# Mutating a nanobody against a DUF2249 domain-containing protein

The target is a DUF2249 domain-containing protein from Neisseriales.

Target sequence: MPAQDLRNMAPPGPIEIILNAADELQAGGEASFILPHFPGPLIPMLDEYAALEYRFETSSEGGVLLHLRRPAED

Starting nanobody, numbered sequentially rather than by an antibody scheme: EVQLLESGGGEVQPGGSLRLSCAASGFTVSSVMMSWYRQAPGKQREWVSTIIRDGSTYYAESVKGRFTISRDNAKNTLYLQMSSLRAEDTAVYYCAAHGYAPGNPEGWISPARYYWGQGTLVTVKP

Co-folded model of the target and the binder:
């Protein structure tokens, strides 16, 4: 899945985009982002979402991949 | 069954050092993403540092170069070594474990499996 590249965006743009995606993501949906730095301040915000899951990967090009998903409903 | 117990807080003069410990039970510290957060009186909770499963470490800019996160798998304990402490570091420090979603070998983190300790107070005198 192609990730949205946020590496050249000034704060607070990346956080706003990621939180907006978290708000809009439907059951069974996923979104991915490339960030210039580990988004530590974002973690407590993501942890407040019910049923939202996330995953980090290191990037060989520098920066961090963040993946969001909402599990499919039963 | 999951428990996190912080210790090591106290009063210290500016420029001093402390090591915080977070003893974990019910899971292996090396198998999950773990973080330190802090909350000063009247302020929102602030991210301090994270160690992810592969051992990579990350720090808030305000503490980079002064704090070191580490873990000891034999003692199943997460540490935060703090040095060059400043008055603005005064806060209750919390250890957190970010658990994995059930049945997911890819390492997806679920807020439903999120655990906090009770916190340990660090006071840096003015």
């Amino acid at each position: 899945m192609p990730a949205q590249d946020l590496r050249n965006m000034a704060p607070p743009g990346p956080i706003e985009i990621i939180l907006n995606a978290a708000d809009e993501l439907q059951a069974g949906g996923e979104a991915s982002f490339i960030l210039p730095h580990f988004p530590g301040p974002l973690i407590p915000m993501l942890d407040e979402y019910a049923a939202l899951e996330y995953r980090f990967e290191t990037s060989s090009e520098g920066g961090v991949l963040l993946h969001l998903r909402r599990p499919a409903e039963d | 069954e999951v428990q996190l117990l912080e210790s090591g807080g106290g009063e210290v003069q500016p420029g001093g050092s402390l090591r915080l410990s977070c003893a974990a039970s019910g899971f292996t510290v090396s198998s999950v993403m773990m973080s330190w957060y802090r909350q000063a009186p009247g302020k929102q909770r602030e991210w301090v540092s994270t160690i992810i499963r592969d051992g990579s470490t990350y720090y808030a800019e305000s503490v980079k170069g002064r704090f070191t996160i580490s873990r000891d798998n034999a003692k199943n304990t997460l540490y935060l070594q703090m040095s060059s402490l400043r008055a603005e570091d005064t806060a209750v420090y919390y250890c957190a474990a970010h658990g994995y979603a059930p049945g997911n070998p890819e390492g997806w983190i679920s807020p439903a499996r999120y655990y906090w300790g009770q916190g340990t107070l660090v006071t840096v005198k003015p």

All structures and binding effects here are computed, not measured, and may be mistaken.

## Round 1: I52L+Y58F

When I52L+Y58F is modeled, the complex with the target is stabilized. Both positions lie in CDR2. I52 only grazes the target's F38, whereas L52 settles against the target's F56. Y58 already rests on F38, and F58 keeps that contact while adding the target's T58 and V64. Dropping the hydroxyl plausibly suits this largely nonpolar patch, though either mutation could be responsible. The double mutant becomes the parent.

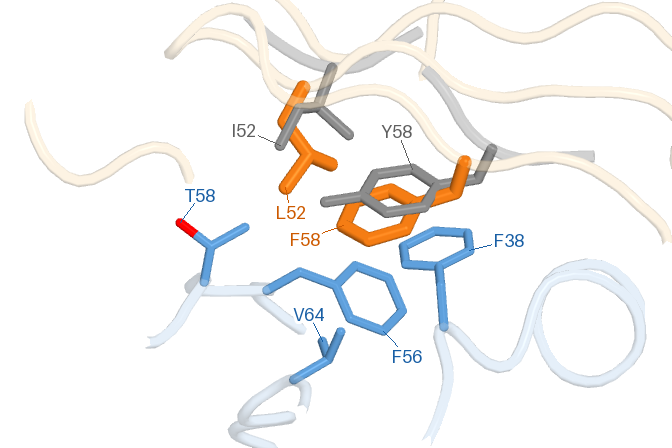
Y58F and I52L near target F38, F56, T58 and V64, with old side chains gray, new ones orange and target residues blue. These views use one predicted model apiece and draw its polar contacts as dashes; a bond that most other predictions lack is treated as absent in the text.

## Round 2: F58Y+G107N+P111I

After F58Y+G107N+P111I, predicted binding deteriorates. With the hydroxyl back, residue 58 loses the target's T58. In CDR3, N107 skims the target's Y54 and R55 just as glycine does, and I111 keeps proline's contact with the target's D47 while reaching Y49 and A50. That wider reach does not rescue the combination, and the parent stays.

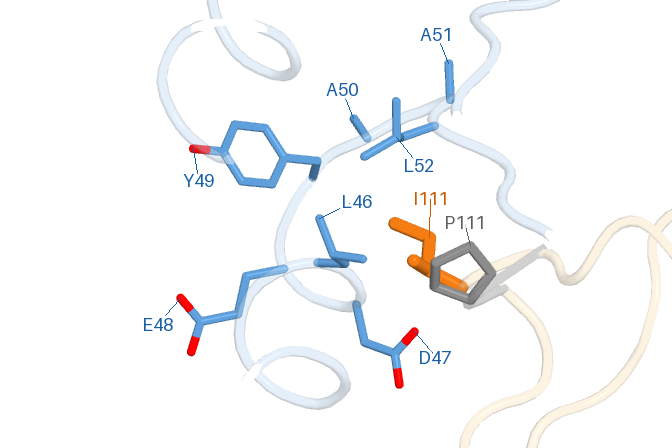
P111I beside target D47, Y49, A50 and their neighbors.

## Round 3: F58L+E106R

Carrying F58L+E106R, the binder is greatly impaired in predicted binding relative to the parent. L58 holds the target's F38 but gives up T58 and V64, and the binder's L52 comes off the target's F56. Leucine is probably too small to span the patch. In CDR3, E106 lightly touches the target's R55, while R106 finds no lasting partner, perhaps because the positive charges repel. Neither mutation is kept.

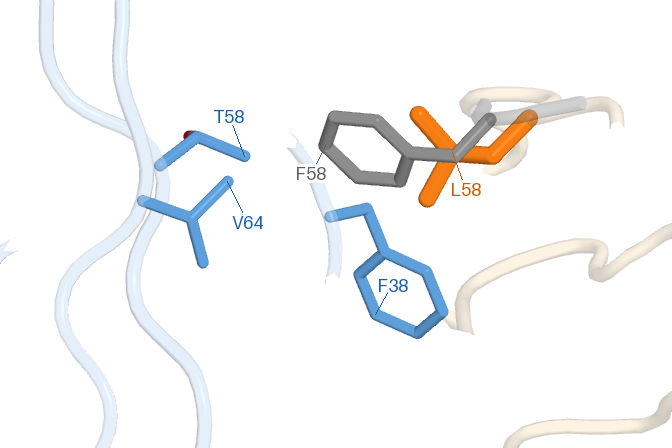
F58L with target F38, T58 and V64.

## Round 4: M33W+L52T+W108G

It seems that M33W+L52T+W108G, placed in the parent, is highly unfavorable to modeled binding. In the parent, M33 of CDR1 and L52 both lean on the target's F56, while W108 of CDR3 lies across the target's strand residues E53, Y54, R55, H67, L68 and R69. The variant cannot be placed reliably, so its contacts are unknown. Removing the broad indole is a likely cause, but the other mutations may contribute. The parent stands.

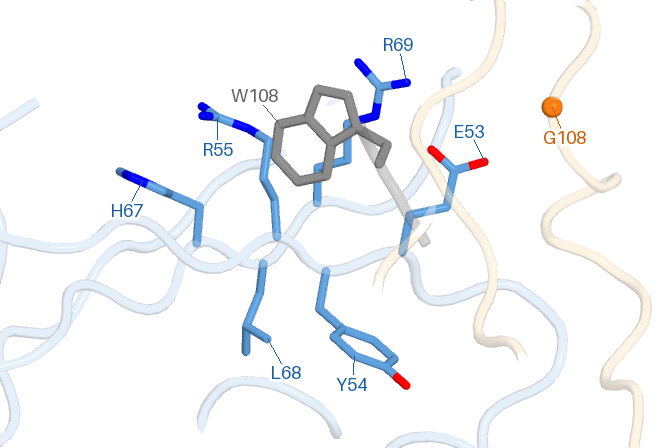
W108G, with the variant laid onto the parent's pose, near target E53 to R55 and H67 to R69.

## Round 5: H98G+I109Y

Compared with the parent, the binder carrying H98G+I109Y shows a loss of predicted affinity. H98 in CDR3 brushes the target's I43, D47 and Y54, and glycine gives up even that. Y109, like I109, lies against the target's Y54 and forms a backbone-to-backbone hydrogen bond with it. These small differences explain little, although glycine might loosen the loop. Both mutations are dropped.

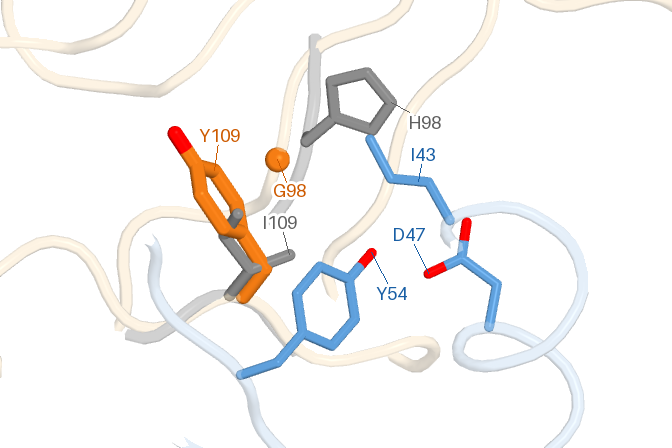
I109Y and H98G with target I43, D47 and Y54.

## Round 6: T28I+P105D+Y114D

The computed outcome of T28I+P105D+Y114D is a gain in binding. Residue 28 in CDR1 and residue 105 in CDR3 have no persistent target contact before or after. Y114 in CDR3 rests on the target's D47, and D114 puts a like charge beside it, which would ordinarily be a cost. The contacts do not explain the gain, but all three mutations are carried forward.

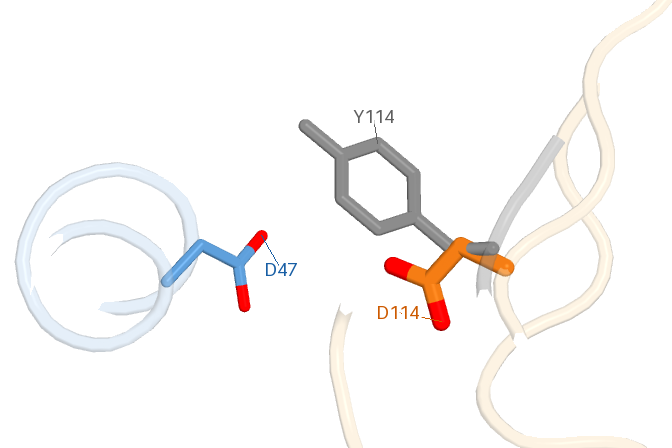
Y114D next to target D47.

## Round 7: D54S+I109V

When D54S+I109V is modeled, the complex is destabilized. D54 in CDR2 hydrogen-bonds to the target's T58, and the shorter serine apparently cannot reach it. V109 retains both the backbone bond and the packing with the target's Y54. The missing hydrogen bond is the visible suspect, though trimming isoleucine may also matter. The parent is retained.

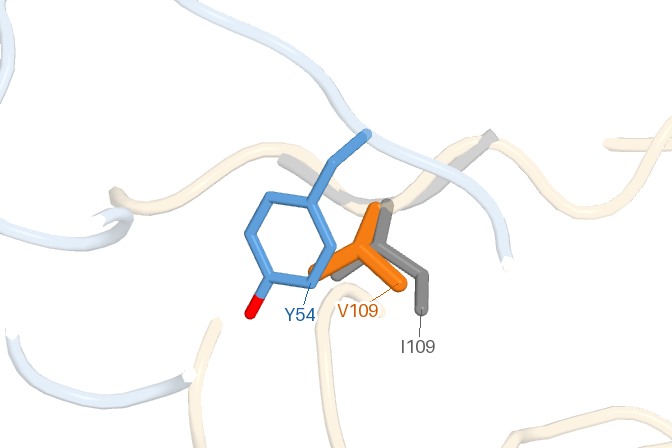
I109V against target Y54.

## Round 8: V29I+S110N

After V29I+S110N, predicted binding improves. Residue 29 in CDR1 stays out of the interface, and residue 110 in CDR3 sits against the target's E53 as either serine or asparagine. The amide may fit that polar surface better, or isoleucine may firm up CDR1, but the contacts cannot say. Both mutations join the parent.

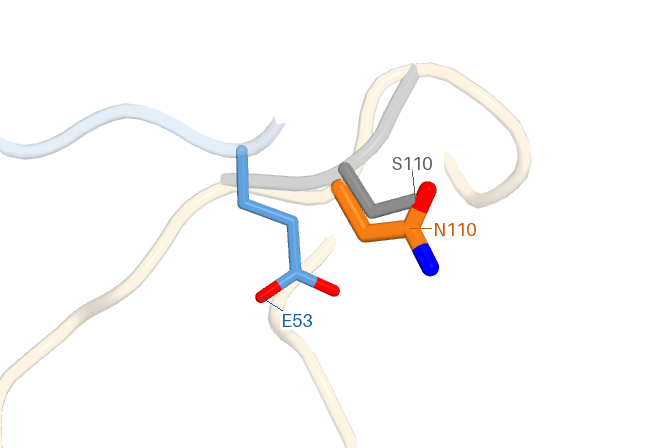
S110N beside target E53.

## Round 9: W108P+I109L

Carrying W108P+I109L, the binder is predicted to be severely impaired in binding. The parent's W108 covers its usual strand surface, now including the target's E30, and I109 pairs with the backbone of the target's Y54. No trustworthy pose emerges for the variant. Proline removes the aromatic surface and constrains the backbone right beside that pairing, so it may disturb both. The variant is set aside.

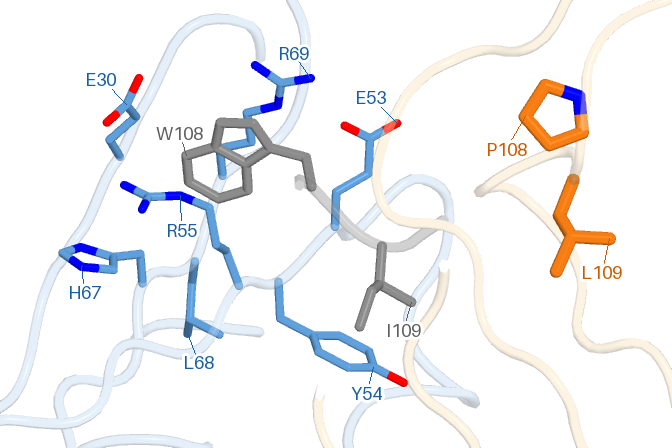
W108P and I109L, laid onto the parent's pose, near target E30, E53 to R55 and H67 to R69.

## Round 10: E106Q+I109Y

Placed in the parent, E106Q+I109Y appears strongly unfavorable to computed binding. Q106 is as marginal against the target's R55 as E106. Y109 preserves the interactions with the target's Y54 and adds R55, and the binder's A101 meets the target's E53. Nothing in these contacts accounts for so large a loss. Neutralizing E106 may weaken its attraction to R55, or tyrosine may suit the local backbone less well. The parent is unchanged.

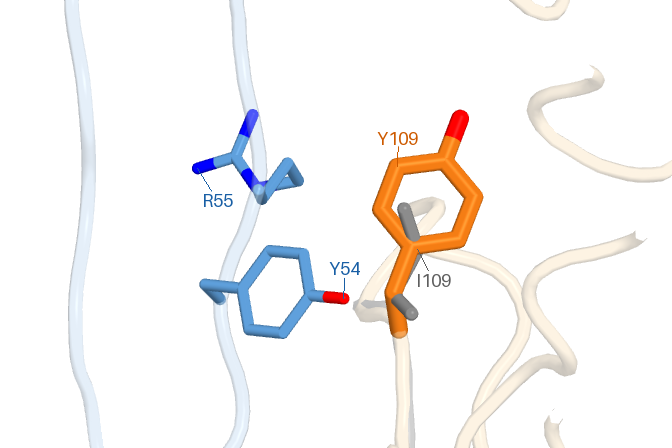
I109Y with target Y54 and R55.

## Round 11: I109L+P111E

Against the parent, the binder carrying I109L+P111E shows a large loss of predicted affinity. L109 keeps its hold on the target's Y54 and also reaches F56. P111 lies on the target's D47 and Y54, whereas E111 leaves Y54 and makes a backbone hydrogen bond with D47, bringing two acidic residues together. Meanwhile W108 loses the target's E30 and N110 loses the target's E53, suggesting that the loop sits differently. Neither mutation survives.

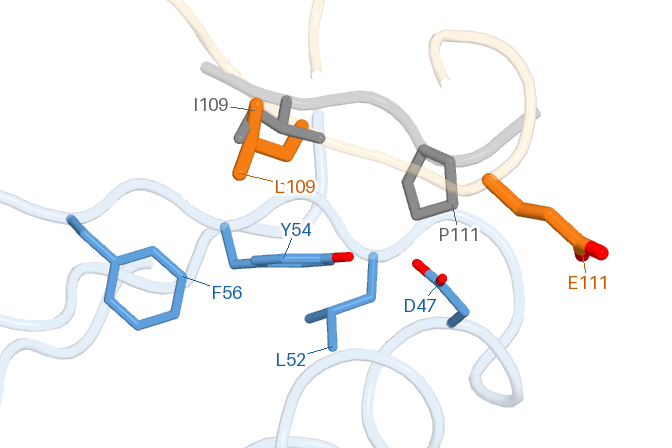
I109L and P111E among target D47, L52, Y54 and F56.

## Round 12: A101I+N104D

The predicted outcome of A101I+N104D is a gain in binding. Both are in CDR3. A101 scarcely reaches the target's E53 and R69, while the larger isoleucine packs against E53, although W108 slips off the target's E30. Residue 104 makes no stable contact either way. Better filling at 101 could explain the gain, as could a longer-range pull between D104 and the target's arginines. This variant becomes the parent.

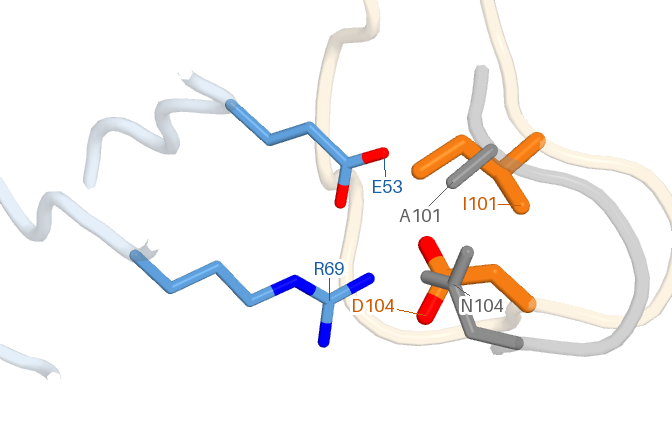
A101I and N104D with target E53 and R69.

## Round 13: D54E+F58L

When D54E+F58L is modeled, the complex is greatly destabilized. The longer E54 loses the hydrogen bond to the target's T58, and L58 again touches F38 without reaching T58 or V64. Both variants containing F58L fare very poorly, which points to a need for the ring, although neither isolates it. The parent stays.

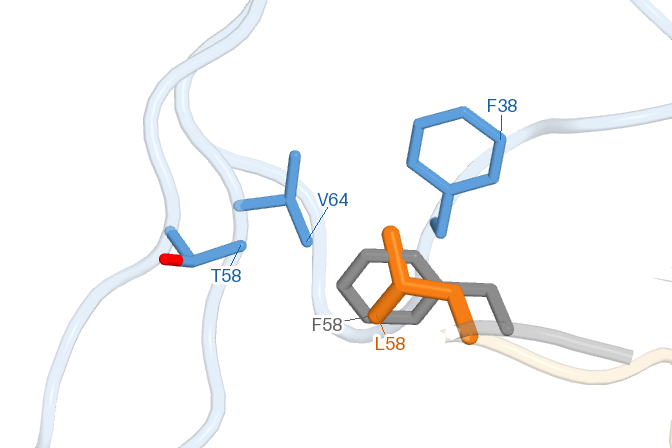
F58L facing target F38, T58 and V64.

## Round 14: D54Y+I101N

After D54Y+I101N, predicted binding remains comparable. Y54 on the binder forfeits aspartate's hydrogen bond to the target's T58. N101 replaces packing on the target's E53 with a hydrogen bond, and W108 regains the target's E30. Gains and losses may cancel, or the bond from D54 may matter less than rounds 7 and 13 suggest. The mutations are not adopted.

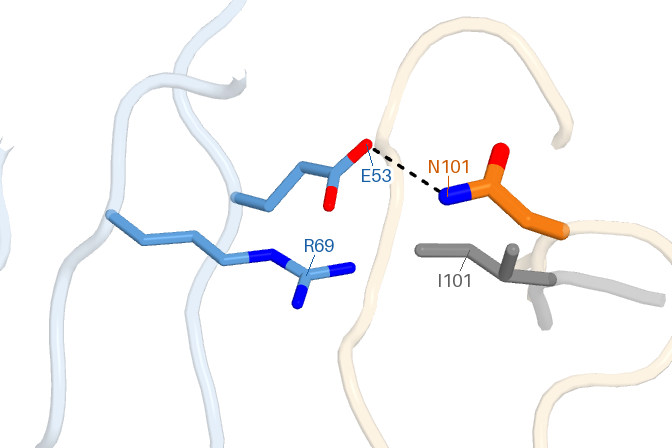
I101N near target E53 and R69.

## Round 15: I101V+N110V

Carrying I101V+N110V, the binder is impaired in modeled binding relative to the parent. V101 falls back to a glancing contact with the target's E53 and R69, much like alanine. V110 still lies against E53 but lacks asparagine's polar group. Either change could leave that glutamate less well accommodated, and neither is kept.

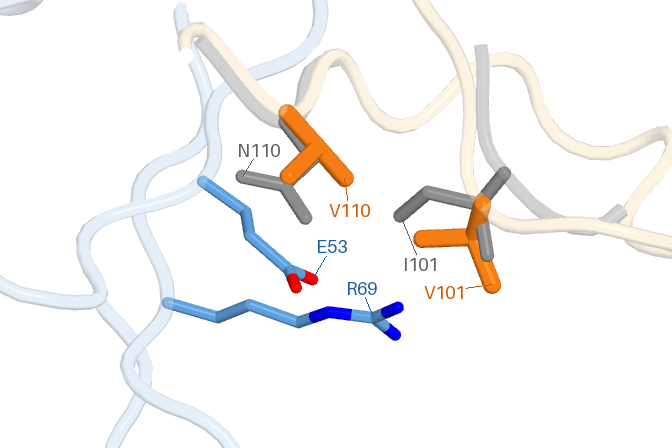
I101V and N110V with target E53 and R69.

## Round 16: W108K+P111N

It seems that W108K+P111N is very unfavorable to predicted binding. W108's spread across the strands and P111's contacts with the target's D47 and Y54 vanish, and the pose shifts. The binder's D54 and I101 lose their partners, and I109 loses its backbone bond. M33 and H98 now meet the target's I43, and H98 bonds to D47, without making up the difference. A flexible lysine is probably a poor substitute for an indole, especially near the target's R55 and R69. The parent stands.

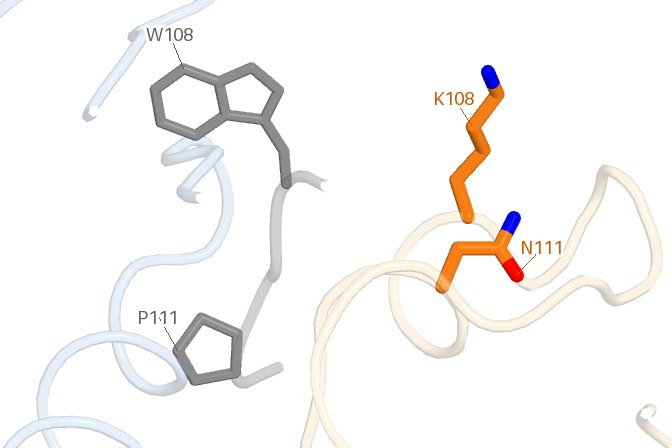
W108K and P111N, with the parent laid onto the new pose and no target residue close enough to draw.

## Round 17: I109W+N110R

Compared with the parent, the binder carrying I109W+N110R shows a steep loss of computed affinity. W109 still touches the target's Y54, but the backbone hydrogen bond is gone, and P111 leaves Y54 too. R110 rests on the target's E53, as asparagine does, without forming a salt bridge. The added bulk probably pries the loop from the strand, despite new contacts from M33 to the target's F38 and H98 to its I43. Both mutations are discarded.

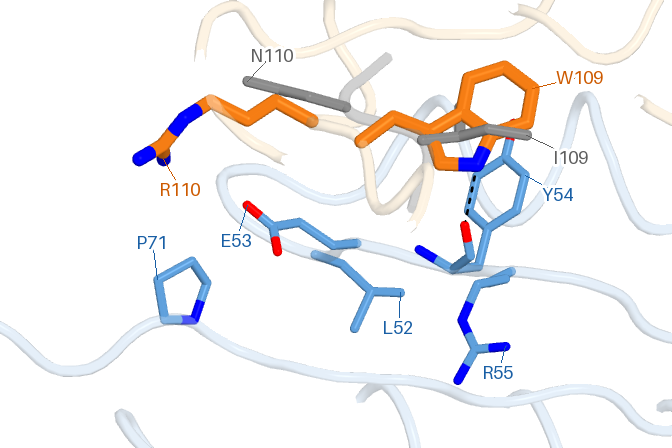
I109W and N110R near target L52, E53, Y54, R55 and P71.

## Round 18: W108Y+I109V

The modeled outcome of W108Y+I109V is a loss of binding. Y108 covers most of tryptophan's footprint but misses the target's L68, and V109 keeps isoleucine's interactions with the target's Y54. New salt bridges from D104 and E106 to the target's R69 do not compensate. The loss is milder than in other variants lacking W108, consistent with a smaller ring doing part of the job. The parent is retained.

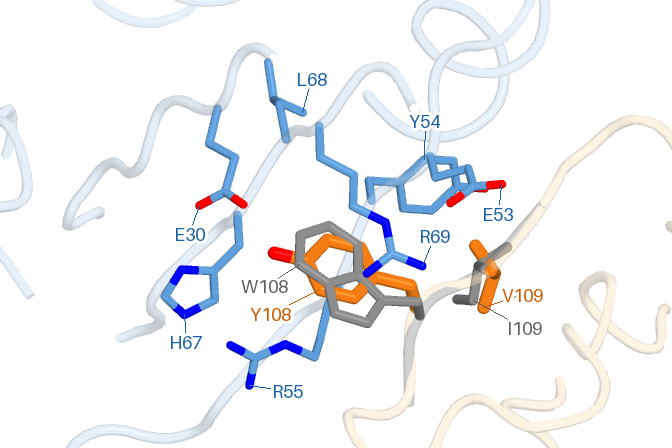
W108Y and I109V with target E30, E53 to R55 and H67 to R69.

## T28I+V29I+I52L+Y58F+A101I+N104D+P105D+S110N+Y114D together

The best design overall comes from round 12 and includes the mutations of rounds 1, 6 and 8. It is predicted to bind far better than the starting nanobody, with a confidently modeled interface.

Final sequence: EVQLLESGGGEVQPGGSLRLSCAASGFIISSVMMSWYRQAPGKQREWVSTILRDGSTFYAESVKGRFTISRDNAKNTLYLQMSSLRAEDTAVYYCAAHGYIPGDDEGWINPARDYWGQGTLVTVKP

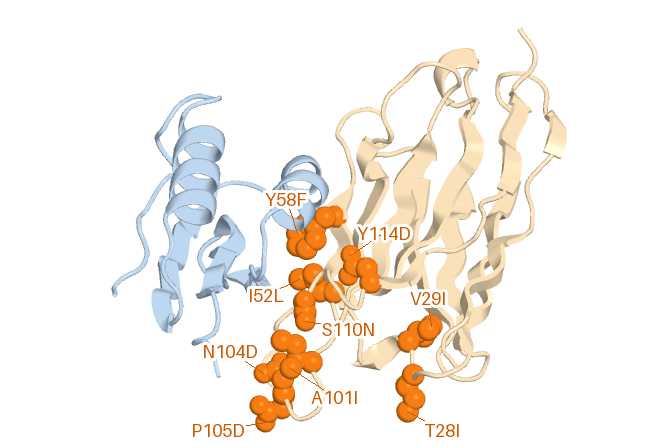
The whole final complex, with the target pale blue, the binder pale orange and side chains that differ from the start as orange spheres.

## What this target wants from a binder

The predictions favor a CDR3 that lies along the target's strands, with tryptophan at 108 covering E53 to R55 and H67 to R69, and isoleucine at 109 pairing its backbone with the target's Y54. Around the target's E53, they favor asparagine at 110 and a residue at 101 that can pack or hydrogen-bond, such as isoleucine or perhaps asparagine. Proline at 111 rests on the target's D47 and Y54.

On the nonpolar patch, they favor phenylalanine at 58, spanning the target's F38, T58 and V64. D54 adds a hydrogen bond to T58 that appears replaceable. Contacts retained from the start complete the site: M33 on the target's F56, T50 on its F38, framework W47 on its F38, G40 and P41, and framework Y37 on its P44.

The predictions disfavor variants that replace W108, I109 or P111, put leucine at 58, or remove the charge of E106, which ends up against the target's R55. Because every round combines mutations, these preferences are inferences, and extra contacts alone are no assurance of better predicted binding.